# Tuning a minibinder against a Pseudoalteromonas PBP domain-containing protein

The target is a PBP domain-containing protein from Pseudoalteromonas, possibly a single domain of it.

Target sequence: MKTQLTIILIKLLLLISLRAEASAEQEIVIVVNKNNPIEKVTHRQLIDMYMGKYLAFPNGHMAITLDYRKEHPLRSVFFKALTGRSISQINAYWSRVKFSGKASPPQAYPSTEAIIDKVITTPSAIAYLPASAVTDELKVVYRFVQ

Its site combines helices and loops, with hydrophobic side chains lying among positively charged ones. The binder is a 72-residue minibinder.

Starting sequence: DEFLVVDWEEFKAFLLEFFGDVMEIFLDDLEEIFEENRGASVDDLLREVREDGFLFFGDDFADFVRRRLRRR

Predicted starting complex, target first:
């Protein structure tokens, strides 16, 4: 009895540890084109850009926000970190905002590679992606505090 | 016509009902705009909101607010 409970607790702790490890491996950073003059953005500026309040960088230049497709697991992680809201709430928000006809959601891409290609070719682009995907062709302008 | 939202709590309720709870991320900004424009018509208030960036505040929300105000 005591031995089986101990084994169950060890297995549960291992599962918890595996989930924590996977969470740490999904550090998300915000990147822009290397030639974009912006060096940093604040958390508030990201909210304004990604939630459609203000589609511009702090210097007033136009911003093109990039996103993953709705099904991509990184999208849920990003918007939870950015806004504290579930992906269902984010999707409902954009349905209401898009219905009003004044703003469009961030442009959706199927993969990190497609997002990187867009950022490299587009000086006004801003995107989120895993820190492990950053290359010398990208500039990191924000990291979420853990 | 000349519809007035006289109370921030009333305007906040309209925002949350129409856009959902995600709008909470902008409430401090919107309260500041509301307080600077007390006594303005719905149309003038929403014009000021859009001048601060909120370009997604369109005619649908204005109509929603006006319908709610007609019912009181």
């Amino acid at each position: 009895m005591k031995t089986q409970l101990t084994i169950i607790l060890i297995k549960l702790l291992l599962l918890i540890s595996l989930r924590a490890e996977a969470s740490a491996e999904q550090e998300i950073v915000i990147v822009v084109n290397k030639n974009n003059p912006i060096e940093k953005v604040t958390h508030r500026q990201l909210i304004d850009m990604y939630m459609g309040k203000y589609l511009a960088f702090p210097n007033g230049h136009m911003a093109i926000t990039l996103d993953y497709r709705k099904e991509h697991p990184l999208r849920s992680v990003f918007f939870k970190a950015l806004t504290g809201r579930s992906i269902s709430q984010i999707n409902a928000y954009w349905s209401r905002v898009k219905f009003s006809g004044k703003a469009s959601p961030p442009q959706a891409y199927p993969s990190t590679e497609a997002i990187i290609d867009k950022v490299i070719t587009t000086p006004s682009a801003i995107a989120y992606l895993p820190a492990s995907a950053v290359t010398d062709e990208l500039k990191v302008v924000y990291r979420f505090v853990q | 016509d000349e519809f007035l939202v006289v109370d921030w709590e009333e305007f906040k309720a309209f925002l949350l009902e129409f856009f959902g709870d995600v709008m909470e991320i902008f409430l401090d900004d919107l309260e500041e705009i509301f307080e600077e424009n007390r006594g303005a018509s719905v149309d003038d208030l929403l014009r000021e909101v859009r001048e601060d960036g909120f370009l997604f505040f369109g005619d649908d929300f204005a109509d929603f607010v006006r319908r709610r105000l007609r019912r009181r």

Initially, binder Phe19, Val22, Ile25 and Phe26 cover target Ile47, Met51, Tyr93 and Val97, while binder Phe54 and Phe56 lie against the target loop at Lys53.

All structures and binding outcomes here are computed predictions, not assay results. Each variant is compared with the working design, the best so far.

## F19Y

Is predicted binding impaired by F19Y?

Prediction: No, it is preserved. Either ring rests on target Val97 from the binder's first helix, although tyrosine loses a backbone hydrogen bond to target Arg96. The hydroxyl brings no evident benefit, and Phe19 stays.

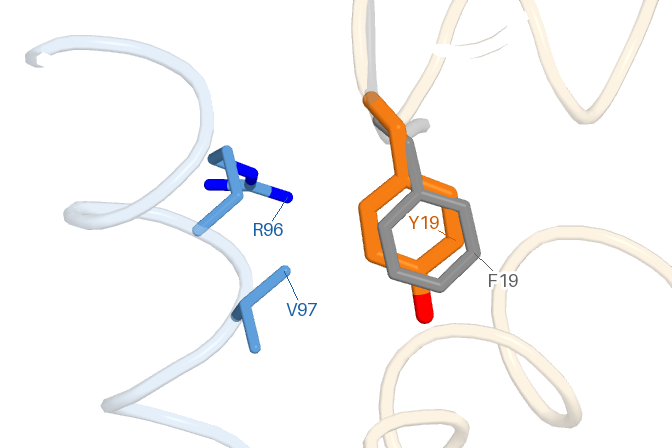
F19Y beside target Arg96 and Val97, with the old side chain gray, the new one orange and target residues blue. Throughout, dashed lines are the polar contacts of just the one model drawn; the text follows the consensus of the predictions, so the two can differ.

## D60N

Is the D60N variant expected to keep, gain or lose binding?

Prediction: It is likely to gain binding. In the binder's fourth helix, aspartate only grazes target Phe99 and Ser100. Asparagine packs against both and hydrogen-bonds to the Phe99 backbone, plausibly because its amide can donate a hydrogen bond. Binder Phe18 and Phe19 also gain contact with this loop. D60N is carried forward.

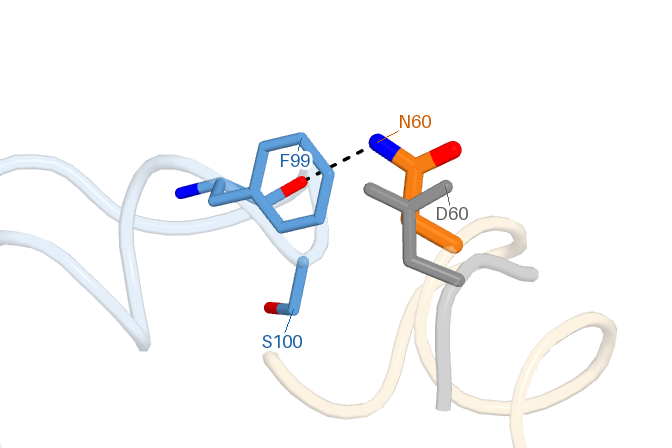
D60N beside target Phe99 and Ser100.

## F54Y

Would the F54Y variant be predicted to bind better or worse than the working design?

Prediction: Neither; about the same. Both rings lie against target Lys53, though binder Asp29 loses its salt bridge to target Arg44. The replacement is not kept.

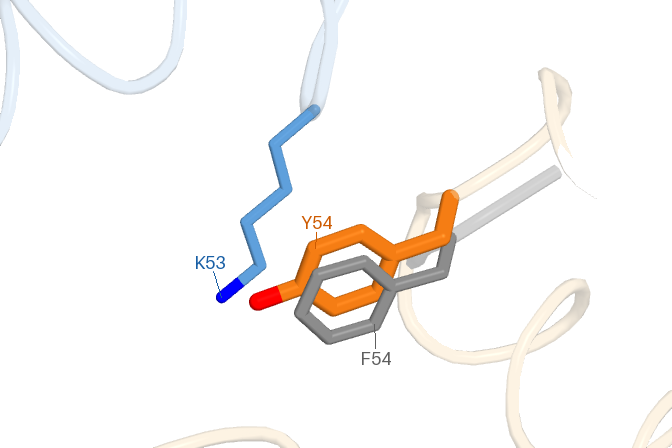
F54Y beside target Lys53.

## G20A/D29Q

Does G20A/D29Q give better predicted affinity?

Prediction: No, far poorer. Binder Gly20 originally brushes target Arg96, and binder Asp29 pairs with target Arg44 and Lys53. The variant cannot be placed reliably, so its contacts are unknown. Lost charge or a less flexible loop could be responsible.

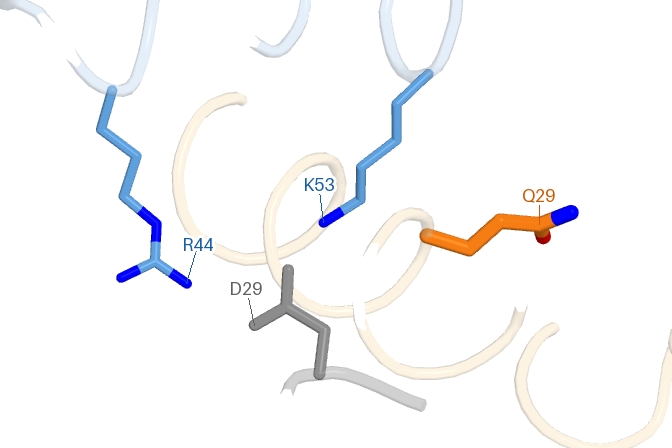
D29Q near target Arg44 and Lys53, with the variant overlaid on the earlier design's pose.

## F18Q/D21T

What happens to modelled binding if F18Q/D21T is introduced?

Prediction: It decreases sharply. Binder Phe18 packs against target Phe99 and Ser100, whereas glutamine merely skims target Arg96. Binder Asn60 also loses its hold on Phe99. Thr21 keeps aspartate's hydrogen bonds to target Arg85 and Gln89, which casts suspicion on the missing ring, but neither replacement is tested alone.

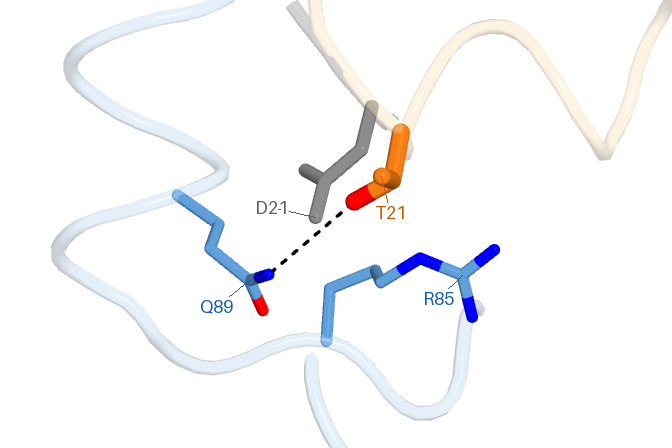
D21T beside target Arg85 and Gln89.

## G58A

Is computed binding impaired by G58A?

Prediction: Yes, it is impaired. The binder's loop glycine lightly touches target Ser100, while alanine makes no lasting contact. Binder Phe18 and Phe19 lose Ser100, although binder Phe56 gains target Ala103. The added methyl may change the loop's shape.

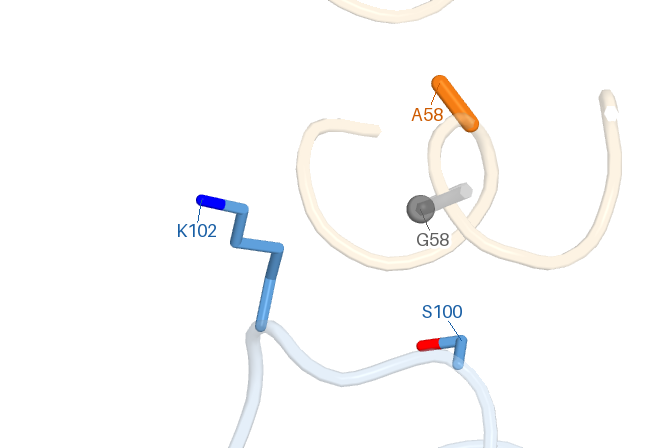
G58A near target Ser100 and Lys102.

## F26V/L55E

Should we expect F26V/L55E to keep, gain or lose binding?

Prediction: It is likely to lose binding. The smaller Val26 retains target Met51 and Lys53 but no longer reaches Ile47. Binder Leu55 scarcely meets target Lys102, whereas glutamate contacts target Leu55. Both new residues form backbone hydrogen bonds with Lys53, yet these may not offset the lost hydrophobic bulk.

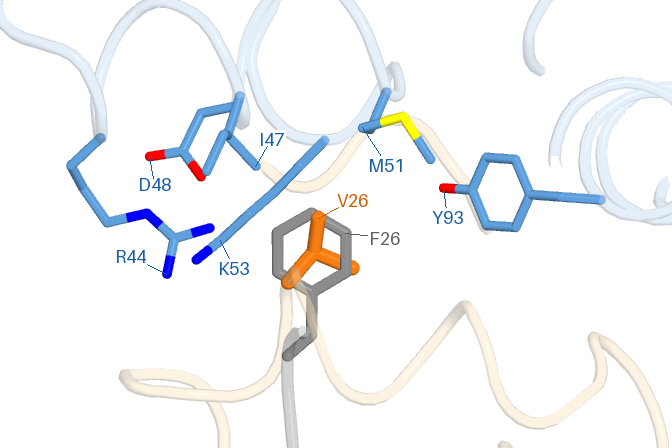
F26V among target Ile47, Met51, Lys53 and Tyr93.

## V22I

Would V22I make modelled binding better or worse?

Prediction: Worse. In the binder's second helix, valine sits against target Arg85, Gln89 and Tyr93. Isoleucine trades Gln89 for target Met51 and Ile90. These broader contacts do not explain the decline.

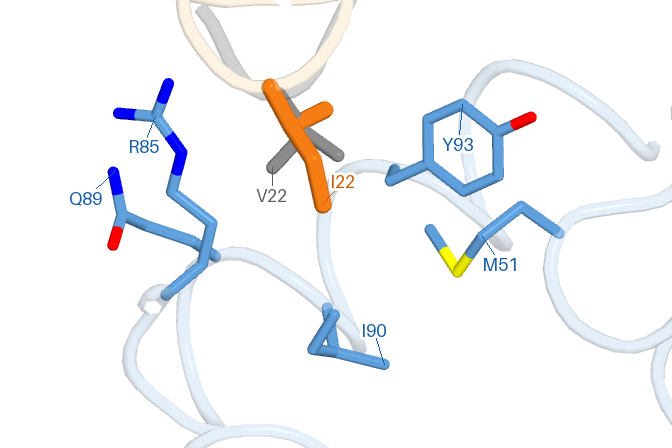
V22I among target Met51, Arg85, Gln89, Ile90 and Tyr93.

## F56M

Does F56M give better computed affinity than the working design has?

Prediction: Yes, better. Methionine keeps the ring's packing against target Gly52, Lys53 and Val97. Binder residues 54 to 56 gain backbone-to-backbone hydrogen bonds with Gly52 and Lys53, while binder positions 18, 19 and 56 lose contact with target Ser100. A flexible side chain may let the two loops align more closely. F56M joins D60N.

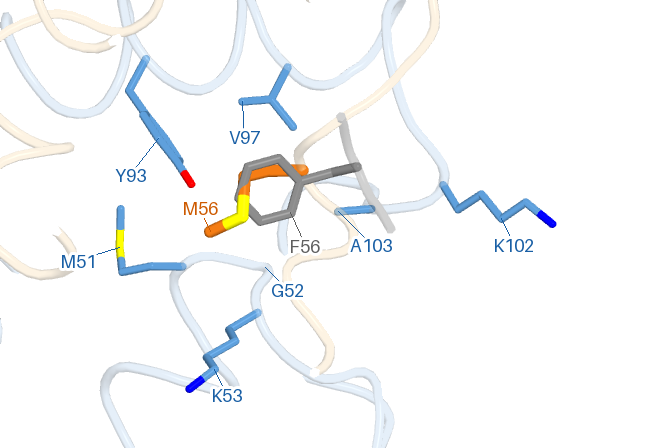
F56M beside target Gly52, Lys53 and Val97.

## I25Y

Suppose I25Y is introduced: what happens to predicted binding?

Prediction: It falls steeply. Tyrosine keeps isoleucine's contacts with target Arg44, Ile47 and Thr83, and adds a hydrogen bond to the Thr83 backbone. However, binder Met56 loses its bond to target Gly52, and binder Val22 leaves target Gln89. The larger ring may shift how the binder sits.

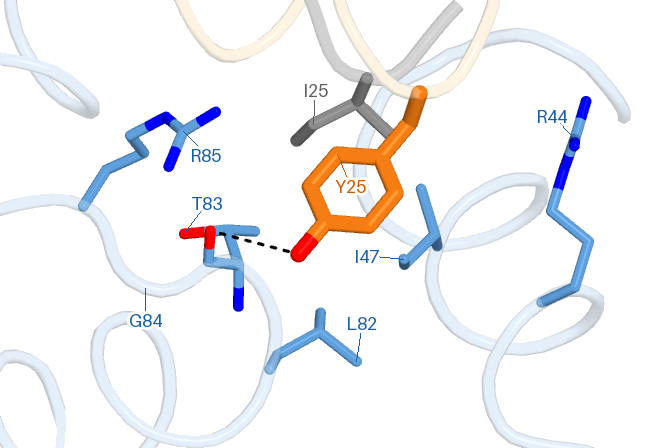
I25Y beside target Arg44, Ile47 and Thr83.

## F26W/L55F

Is modelled binding impaired by F26W/L55F?

Prediction: Not at all; it is enhanced. Tryptophan, whose ring carries a donor that phenylalanine lacks, hydrogen-bonds to target Asp48. It keeps target Met51 and Lys53 and exchanges Arg44 and Ile47 for Tyr93. Binder Phe55, like leucine, rests on target Tyr54 and Leu55, but extends its backbone bonding to target Lys102 and Ala103. Either replacement could drive the gain, and both are carried forward.

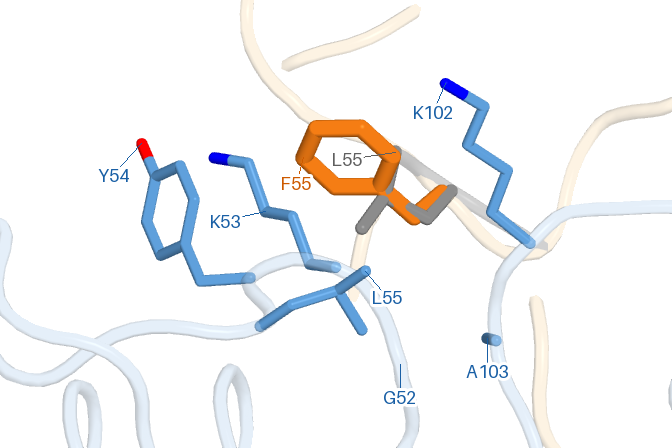
L55F among target Gly52, Lys53, Tyr54, Leu55, Lys102 and Ala103.

## E24A/F54Y

Is E24A/F54Y expected to keep, gain or lose binding?

Prediction: It is likely to lose a great deal. Alanine cannot maintain binder Glu24's salt bridge to target Arg85. Binder Tyr54 still touches target Lys53, but binder positions 54 and 55 lose their backbone bonds to it, and Asp29 its salt bridge. This variant alone cannot apportion the loss.

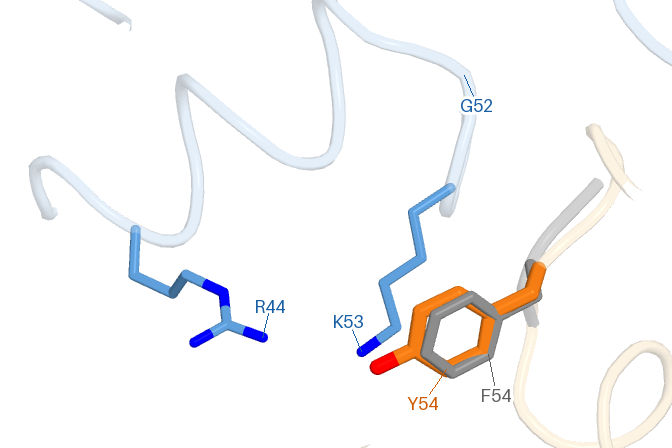
F54Y, from E24A/F54Y, near target Arg44, Gly52 and Lys53.

## F54Y on the current working design

Would F54Y alone now be predicted to bind better or worse?

Prediction: Far worse. The same bonds to target Lys53 disappear, and binder Phe55 leaves target Tyr54, so a large loss does not require E24A. This replacement was neutral earlier; perhaps the loop tolerates a hydroxyl less readily once its backbone pairs with the target.

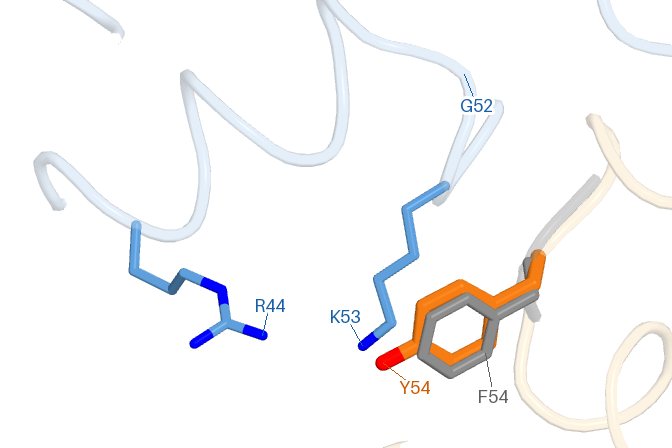
F54Y near target Arg44, Gly52 and Lys53.

## F55R

Does F55R improve predicted affinity?

Prediction: No, it is poorer. Arginine gives up the ring's packing against target Tyr54 and Leu55 and keeps backbone bonding only with target Lys53. A positive side chain probably suits this lysine-flanked patch less well than a hydrophobic ring.

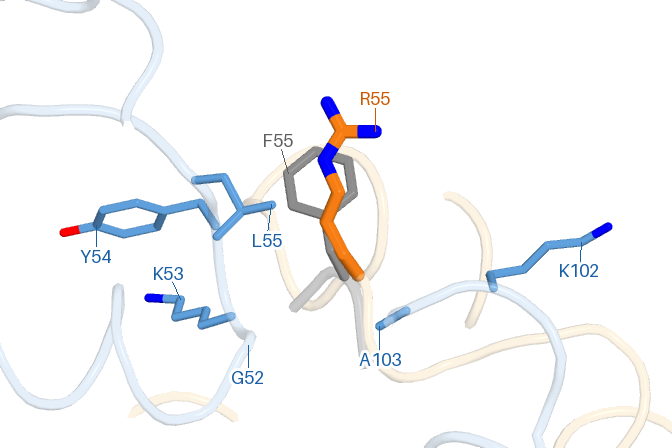
F55R among target Lys53, Tyr54, Leu55 and Lys102.

## E35R

What happens to computed binding with E35R?

Prediction: It stays put. Neither residue makes lasting target contact from this part of the binder's second helix, which probably explains why charge reversal is tolerated. Glu35 stays.

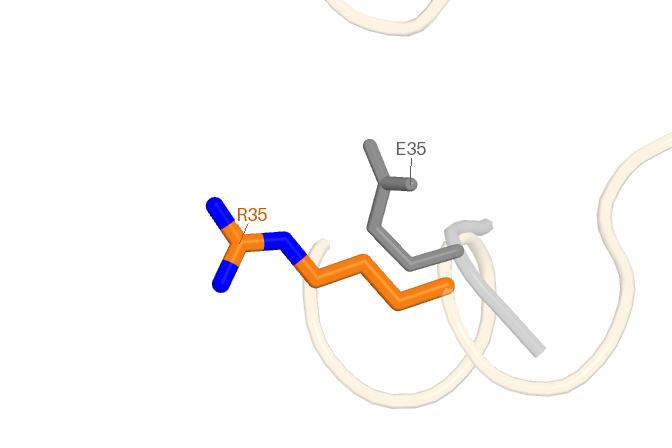
E35R, with no target residue close enough to be drawn.

## L46F/F54Y

Is predicted binding impaired by L46F/F54Y?

Prediction: No, it is preserved. Position 46, in the binder's third helix, has no steady target contact before or after. Binder Tyr54 now retains its backbone bond to target Lys53, suggesting that Phe46 compensates from within the binder. Binder Asp29 still loses Lys53, so backbone pairing seems to matter more than that salt bridge. Neither replacement is kept.

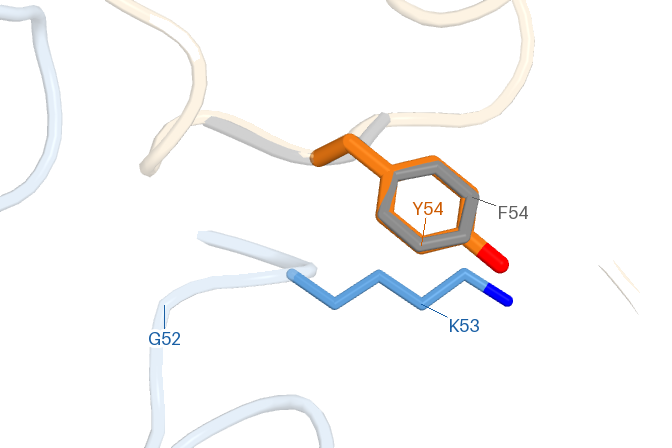
F54Y, from L46F/F54Y, beside target Gly52 and Lys53.

## L15A/E24A

Should L15A/E24A be expected to keep, gain or lose binding?

Prediction: It is likely to lose binding. Binder position 24 loses its salt bridge to target Arg85, and binder Phe54 and Phe55 lose backbone bonds to target Lys53 and Gly52, respectively. Neither leucine nor alanine at binder position 15 holds the target, though leucine may support the fold. The two effects cannot be separated.

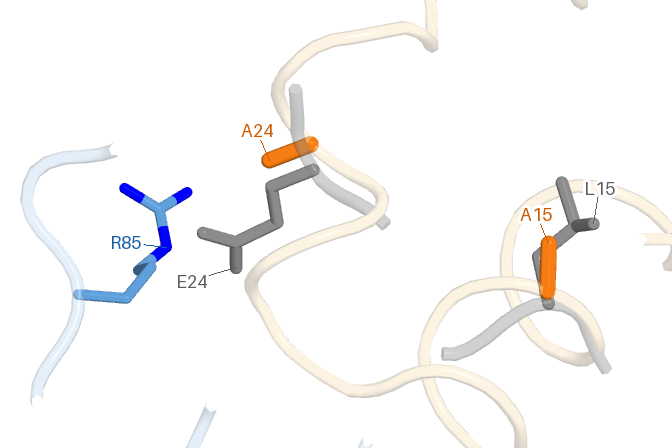
E24A and L15A, with target Arg85.

## The final design: F26W/L55F/F56M/D60N

The best design overall comes from the F26W/L55F variant. It is predicted to bind far better than the start, with a confidently modelled interface.

Final sequence: DEFLVVDWEEFKAFLLEFFGDVMEIWLDDLEEIFEENRGASVDDLLREVREDGFFMFGDNFADFVRRRLRRR

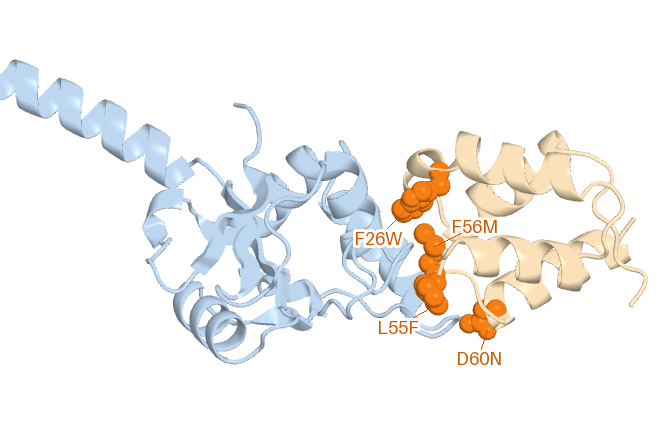
The final complex, with the target pale blue, the binder pale orange and side chains that differ from the start as orange spheres.

## What this target wants from a binder

Along the binder's helices, the predictions favor aromatic rings at 18 and 19 near target Arg96 and Val97, compact Val22 and Ile25, and Trp26 bonding to target Asp48. Acidic residues at binder 24 and 29 complement target Arg85, Arg44 and Lys53, though neither is tested alone. Binder Asn60 supplies an amide for the target's Phe99 backbone.

In the binder's loop, they favor hydrophobic Phe54, Phe55 and Met56, with their backbone paired to target Gly52 and Lys53, and glycine at 58.

They disfavor the larger Ile22 and Tyr25, arginine at 55 and, once the loop is paired, tyrosine at 54 without Phe46. G20A/D29Q, F18Q/D21T, F26V/L55E and L15A/E24A are also combinations to avoid. An added contact is no guarantee of better predicted binding, so check what each replacement does across the whole interface.